The target is a ribosomal protein eL8/eL30/eS12/Gadd45 domain-containing protein from a Clostridiales bacterium.

Target sequence: MSEKVSGLLGLAFKAGHLVPGLEMGLKLIREGKAALAVLDQNAGANTQKKVKDACNHYQVQVMLLDAGILGLACGRPGMAAGAIRPGGFAEALRKLATHPKQ

Starting minibinder sequence: HNSRRKSREELEEELETIMELMESLSRKARELERRMEARGEGGEDSEDDREQMEEIRRELAALAIFKREALEALREAEAAQ

The two are predicted to dock like this:
């Protein structure tokens, strides 16, 4: 799944394209500035519902990540959610979400 | 501890990912250039194409910096044997 995804998320974070955090991610989604939302699979039910509802309303794709990958990419253990700006990083990640390997 | 610097393997993986992204974006830039030439002179569509090209150039510039940093770190890691 996931060495490629983890690497891409780290580069996206360095480039300023990954915006970590539930509240900051939701803000980006609502403003039309997110191409992709990311969600830790162990995120609490309320967090998952908030992200999925916003993404459904604003027509943003959600990518579910293996536990801990988002936190590792942004240096914040336990980070549950975030969003990614439009561009090459989001497109590359979206392709991996469409054709996941285990 | 993970501490201070990336391993050689980590830097090589990072470099590979950077280069794949740069190749993908360069391909997009070439496709966009072809569309701009096929359309010829234009109005607002030409301005949108220029904006998209500028965005691609900014992304490529950031990746070029990351590539240079990764290459420098690899040379330092190899020299420190």
């Amino acid at each position: 799944m996931s060495e490629k995804v983890s690497g891409l998320l780290g580069l996206a974070f360095k480039a300023g394209h990954l915006v970590p955090g539930l509240e900051m991610g939701l803000k980006l989604i609502r403003e039309g500035k997110a191409a992709l939302a990311v969600l830790d699979q162990n995120a609490g039910a309320n967090t998952q519902k908030k992200v999925k509802d916003a993404c459904n309303h604003y027509q943003v794709q959600v990518m579910l990540l293996d536990a801990g990958i988002l936190g590792l990419a942004c240096g914040r253990p336990g980070m549950a959610a975030g969003a990614i700006r439009p561009g090459g990083f989001a497109e590359a990640l979206r392709k991996l979400a469409t054709h996941p390997k285990q | 501890h993970n501490s201070r610097r990336k391993s050689r393997e980590e830097l090589e993986e990072e470099l590979e990912t950077i280069m794949e992204l740069m190749e993908s974006l360069s391909r997009k830039a070439r496709e966009l250039e072809r569309r701009m030439e096929a359309r010829g002179e234009g109005g607002e569509d030409s301005e949108d194409d220029r904006e998209q090209m500028e965005e691609i150039r900014r992304e490529l510039a950031a990746l070029a910096i990351f590539k240079r940093e990764a290459l420098e770190a690899l040379r330092e890691a190899e020299a420190a044997q």

All structures and binding changes described here are a model's predictions, not measurements.

## Variant 1: L63->A

What does L63->A, in the binder's second helix, do to the starting design?

Prediction: The mutation is predicted to be deleterious. L63 rests against target F89, and alanine is probably too short to reach that ring. The starting design remains the reference, the best design so far, on which each new variant is built.

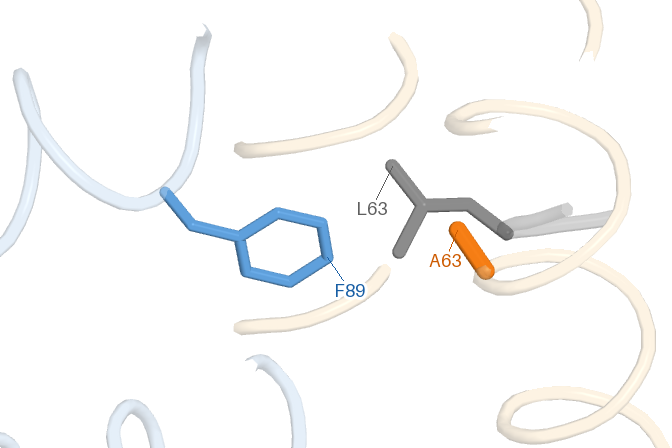
L63->A near target F89, with the old side chain in gray, the new one in orange and target residues in blue. Here and below, any dashes link polar atoms that lie close in one sampled model; the text follows the consensus of the predictions, so the two can differ.

## Variant 2: E20->L

How does the binder respond to E20->L in its first helix?

Prediction: The change is predicted to be neutral, and is not kept. Leucine cannot make E20's salt bridge to target K4, which suggests the bridge is dispensable, although the variant's placement on the target is uncertain.

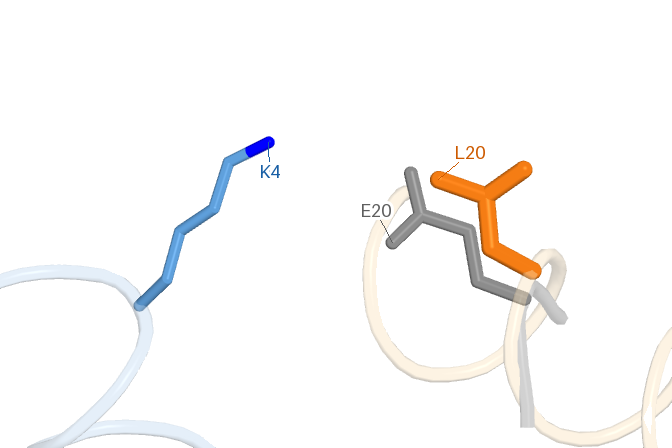
E20->L beside target K4.

## Variant 3: F66->K

What follows from F66->K in the second helix?

Prediction: The modelled interaction gets weaker. F66 lies against target L11, K14 and A15. The variant has no reliable bound structure, but lysine plausibly covers this patch less well and brings a positive charge near K14.

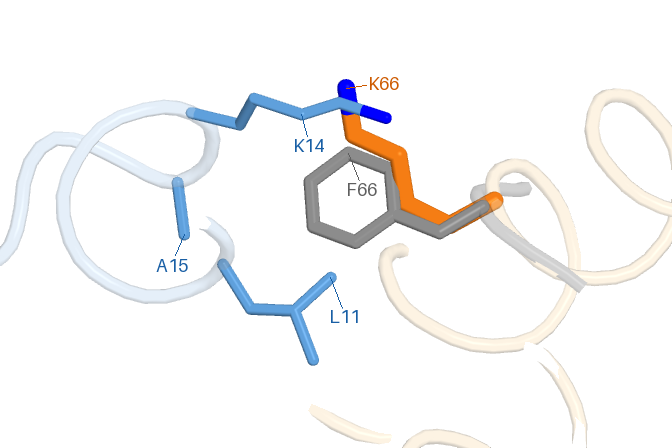
F66->K overlaid on the reference pose, with target L11, K14 and A15.

## Variant 4: L25->M

Does L25->M, in the first helix, make a difference?

Prediction: It is predicted to be beneficial. L25 only grazes target G88, whereas methionine settles against both G88 and F89. Its longer, flexible side chain seems to reach surface that branched leucine misses. This variant becomes the reference.

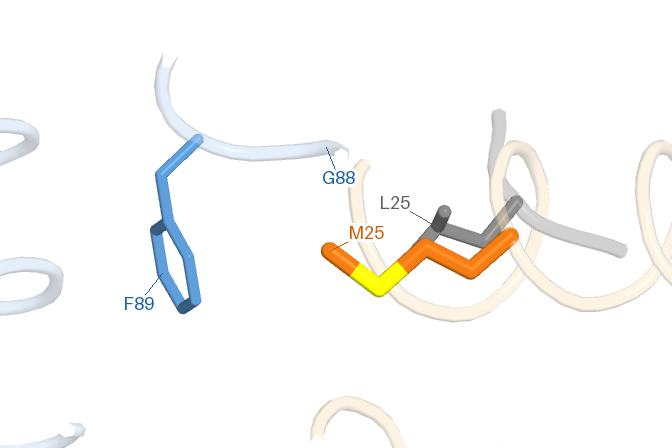
L25->M with target G88 and F89.

## Variant 5: L21->Q and E59->V

What happens when L21->Q in the first helix is paired with E59->V in the second?

Prediction: The variant is far less likely to bind, by the model, and cannot be placed reliably. In the reference, L21 contacts target L8 and F89, and E59 contacts target H17. Polar glutamine may suit those hydrophobic neighbours poorly, but either mutation could be responsible.

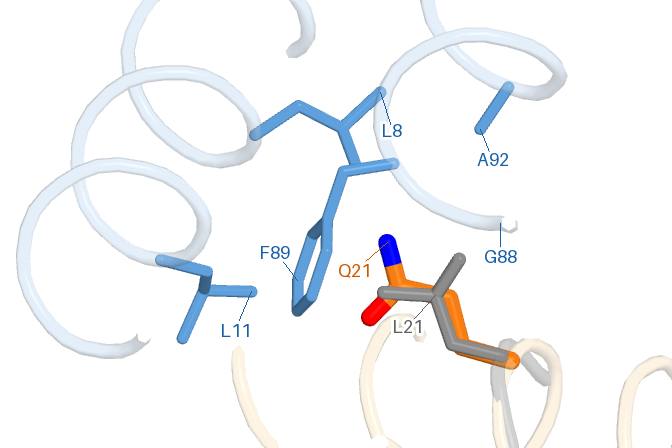
L21->Q overlaid on the reference pose, with target L8, L11, G88, F89 and A92.

## Variant 6: E20->K

What is the effect of reversing a charge with E20->K?

Prediction: The modelled interaction gets much weaker. The bound geometry is uncertain, but lysine would replace attraction to target K4 with repulsion. Since leucine is tolerated here, the new positive charge is a likelier cause than the lost salt bridge.

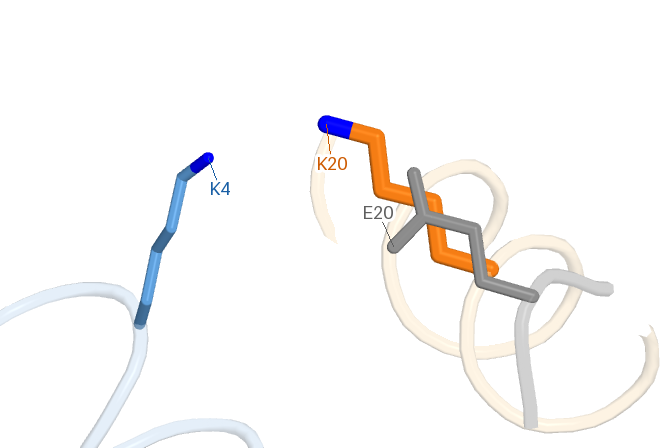
E20->K beside target K4.

## Variant 7: L21->Y

How does the design fare with L21->Y?

Prediction: The mutation is predicted to be strongly harmful, and no dependable complex emerges. Tyrosine's large ring and polar hydroxyl probably fit badly where leucine nestles against target L8 and F89.

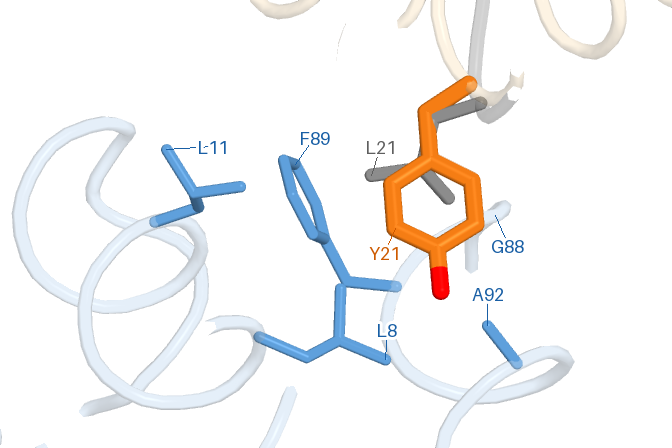
L21->Y among target L8, L11, G88, F89 and A92.

## Variant 8: E59->T and L63->M

What do E59->T and L63->M do together on the second helix?

Prediction: The pair is predicted to be highly deleterious. E59 meets target H17 and L63 meets target F89, and the positions of their replacements are unclear. Threonine is shorter and less suited to a helix, while methionine changes the packing shape, but their effects cannot be separated.

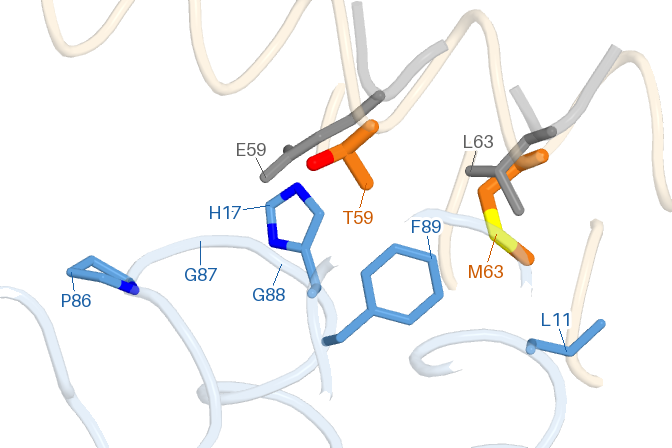
E59->T and L63->M with target L11, H17 and P86 through F89.

## Variant 9: E14->R and M25->F

What comes of combining E14->R and M25->F on the first helix?

Prediction: The variant is less likely to bind, by the model. E14 brushes target L11 and K14, while arginine finds no lasting partner. F25 contacts target G88 and F89 just as methionine does. Binder E55 and E59 even gain packing against target H17 and F89, respectively, so the contacts do not readily explain the decline.

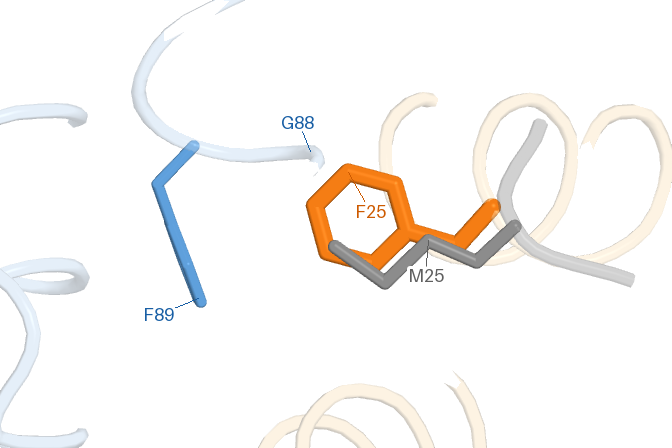
M25->F with target G88 and F89.

## Variant 10: L63->W and F66->R

How does the second helix take L63->W with F66->R?

Prediction: The modelled interaction becomes far weaker, with no trustworthy bound arrangement. Tryptophan may crowd target F89, where L63 fits, and arginine puts a positive charge in place of the ring covering target L11, K14 and A15. Either or both may matter.

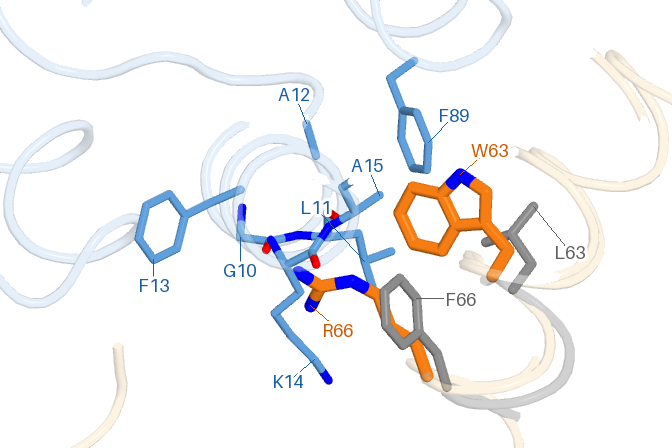
L63->W and F66->R overlaid on the reference pose, with target G10 through A15 and F89.

## Variant 11: E55->I

What does E55->I do in the second helix?

Prediction: It is predicted to be helpful. E55's hydrogen bond to target H17 gives way to light contact with H17, P86 and G87. Meanwhile, binder E59 gains packing against target G87 and F89, so the benefit may be indirect, arising from a closer fit one turn along the helix. The reference now carries M25 and I55.

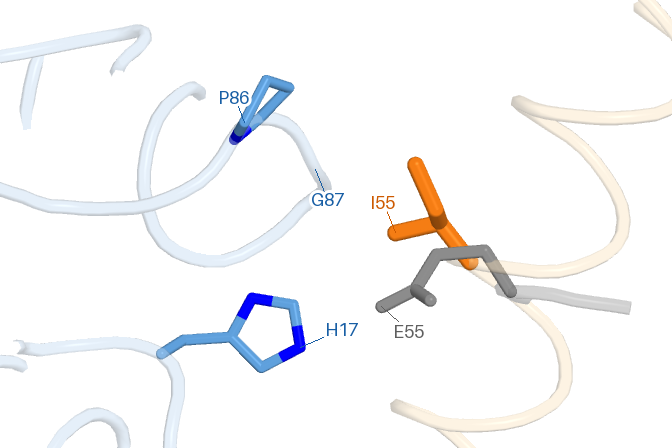
E55->I with target H17, P86 and G87.

## Variant 12: F66->Y

What is the result of adding a hydroxyl through F66->Y?

Prediction: By the model, binding becomes much less likely. The hydroxyl may be crowded or lack a hydrogen-bond partner where F66 meets target L11, K14 and A15, though the structure is too uncertain to tell.

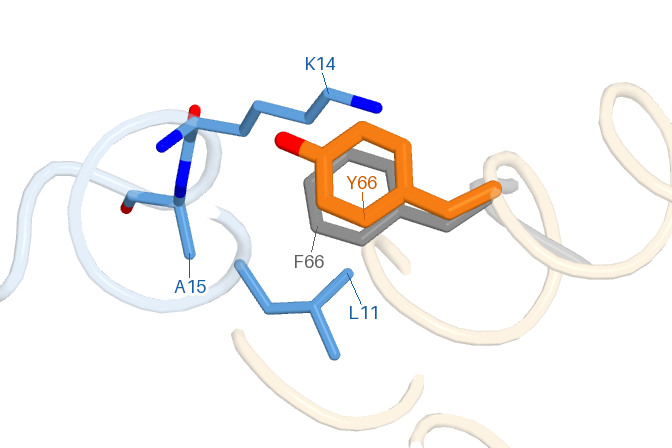
F66->Y with target L11, K14 and A15.

## Variant 13: E69->N

Does E69->N, further along the second helix, change the outlook?

Prediction: It is predicted to be harmless, with no gain either. The salt bridge from E69 to target K14 disappears, asparagine makes no consistent contact, and binder K6 now lies near the similarly charged K14. The bridge appears to contribute little, and the reference stands.

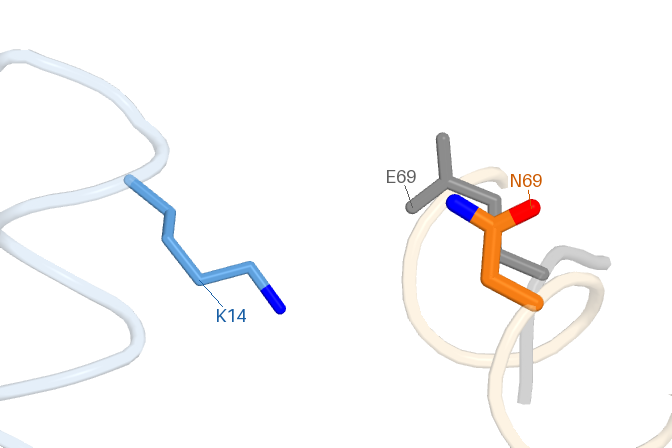
E69->N beside target K14.

## Variant 14: L21->H

How does L21->H compare with the reference?

Prediction: It is predicted to be strongly deleterious, leaving the binder's position unresolved. Like glutamine and tyrosine, histidine brings polarity and a different shape to the spot facing target L8 and F89, which seems to favor a compact, nonpolar side chain.

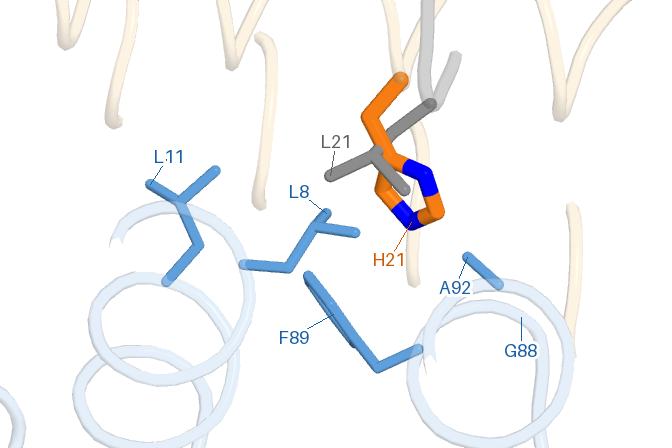
L21->H among target L8, L11, G88, F89 and A92.

## Variant 15: T17->L

What happens with T17->L in the first helix?

Prediction: The modelled interaction gets stronger. In the reference, T17 contacts only target L11, whereas leucine spans K4, G7, L8 and L11. Glycine's lack of a side chain probably leaves a hollow at G7 that leucine can fill, and leucine also suits a helix better. L17 joins M25 and I55 in the reference.

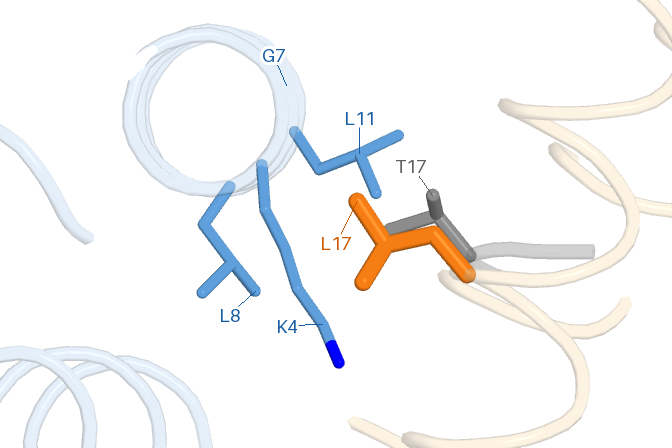
T17->L with target K4, G7, L8 and L11.

## Variant 16: E72->A

What is the effect of E72->A, late in the second helix?

Prediction: The mutation is predicted to be neutral. Neither glutamate nor alanine holds a contact with the target, consistent with a position outside the interface. The reference is unchanged.

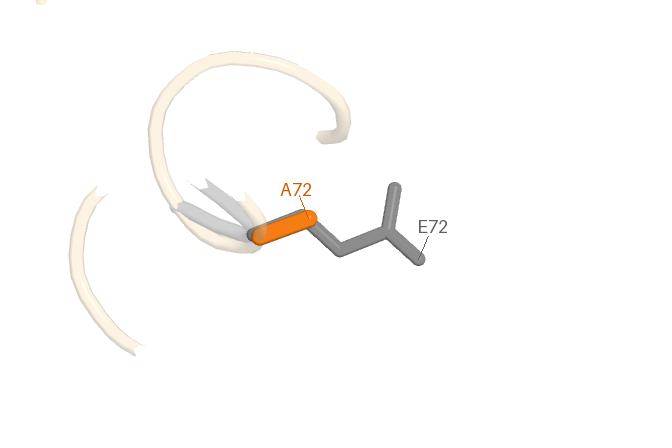
E72->A, with no target residue near enough to draw.

## Variant 17: F66->L

How does the binder fare with F66->L?

Prediction: The change is predicted to be harmful. Leucine keeps the contact with target K14 but loses L11 and A15. Binder A62 picks up target A15, while binder E69 loses its salt bridge to K14 and binder K6 comes near that positive charge. Leucine seems too small to replace the ring.

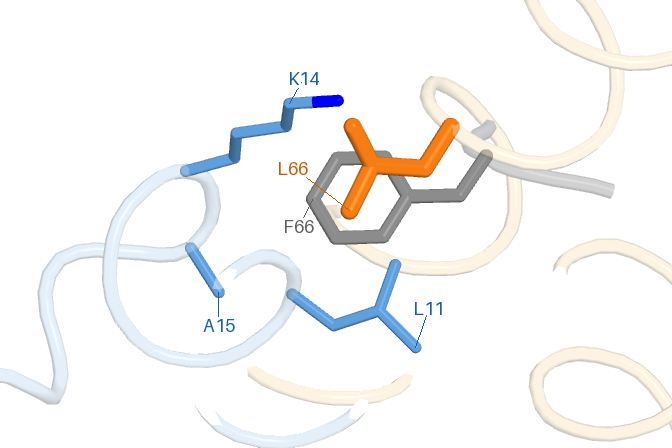
F66->L with target L11, K14 and A15.

## Variant 18: E59->P

What follows from E59->P?

Prediction: The variant is far less likely to bind, by the model, and has no settled position on the target. In the reference, E59 lies against target H17, G87 and F89 and hydrogen-bonds to the backbone of G88. Proline cannot make that bond and probably distorts the second helix as well.

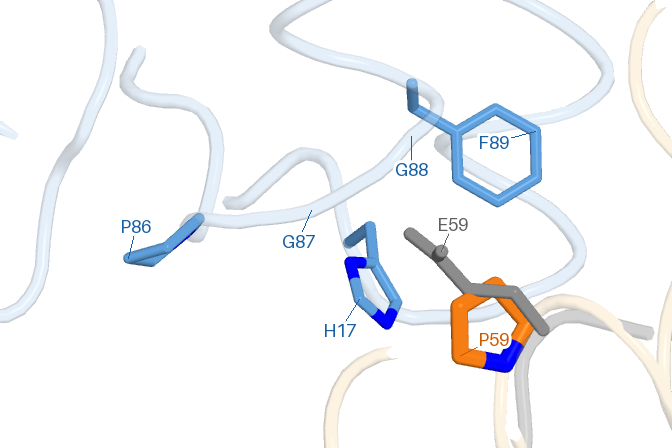
E59->P with target H17 and P86 through F89.

## Variant 19: E13->I and E59->D

What results from E13->I in the first helix together with E59->D in the second?

Prediction: The pair is predicted to be beneficial and is kept. E13 sits near the like charge of target E3, whereas isoleucine rests against target E3 and K4, presumably relieving repulsion. D59 retains contact with target H17 and F89, gives up G87, and hydrogen-bonds to H17 instead of the G88 backbone. Elsewhere, binder E14 gains packing against target L11 as binder L17 loses it, and E20's salt bridge to target K4 disappears. Neither mutation is tested alone, so the credit cannot be assigned.

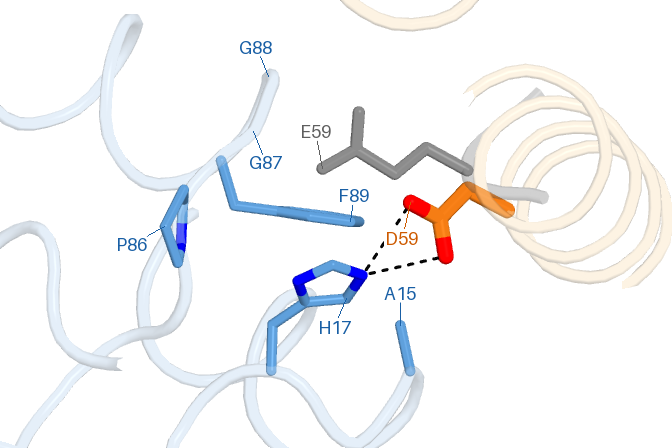
E59->D with target A15, H17 and P86 through F89.

## What the target wants from a binder

The best design is variant 19, which carries E13->I, T17->L, L25->M, E55->I and E59->D. By the model, it is far more likely to bind than the starting design.

Final sequence: HNSRRKSREELEIELELIMELMESMSRKARELERRMEARGEGGEDSEDDREQMEIIRRDLAALAIFKREALEALREAEAAQ

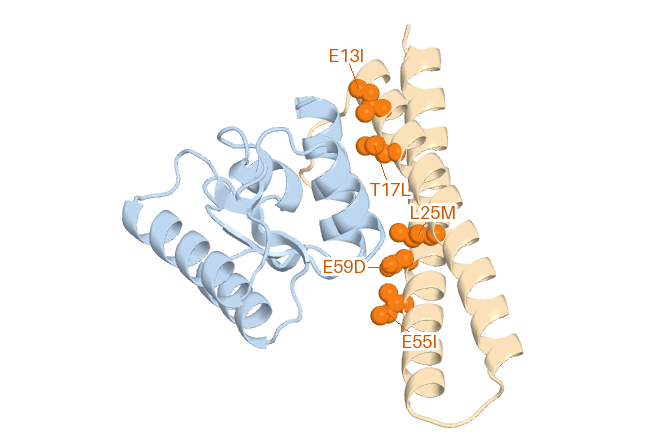
The whole final complex, with the target in pale blue, the binder in pale orange and the side chains that differ from the start as orange spheres.

The predictions favor a closely fitted hydrophobic face across both binder helices. L21 meets target L8 and F89, L63 also meets F89, and F66 covers target L11, K14 and A15. Every variant that alters one of these binder residues is predicted to be deleterious. Binder I18 also contacts target L11, but is untested.

Around this core, the predictions favor nonpolar side chains with enough reach: leucine at binder position 17 over target G7 and L8, and methionine at 25 against target G88 and F89. Isoleucine at 55 is favored too, perhaps indirectly. Isoleucine at 13, beside target E3, and aspartate at 59, hydrogen-bonded to target H17, are supported only as a pair.

The salt bridges from binder E20 and E69 each appear dispensable. The predictions argue against lysine at 20, polar or bulky residues at 21, proline at 59 and shortening L63 to alanine. At 66 they favor keeping phenylalanine over a charged, smaller or hydroxyl-bearing side chain.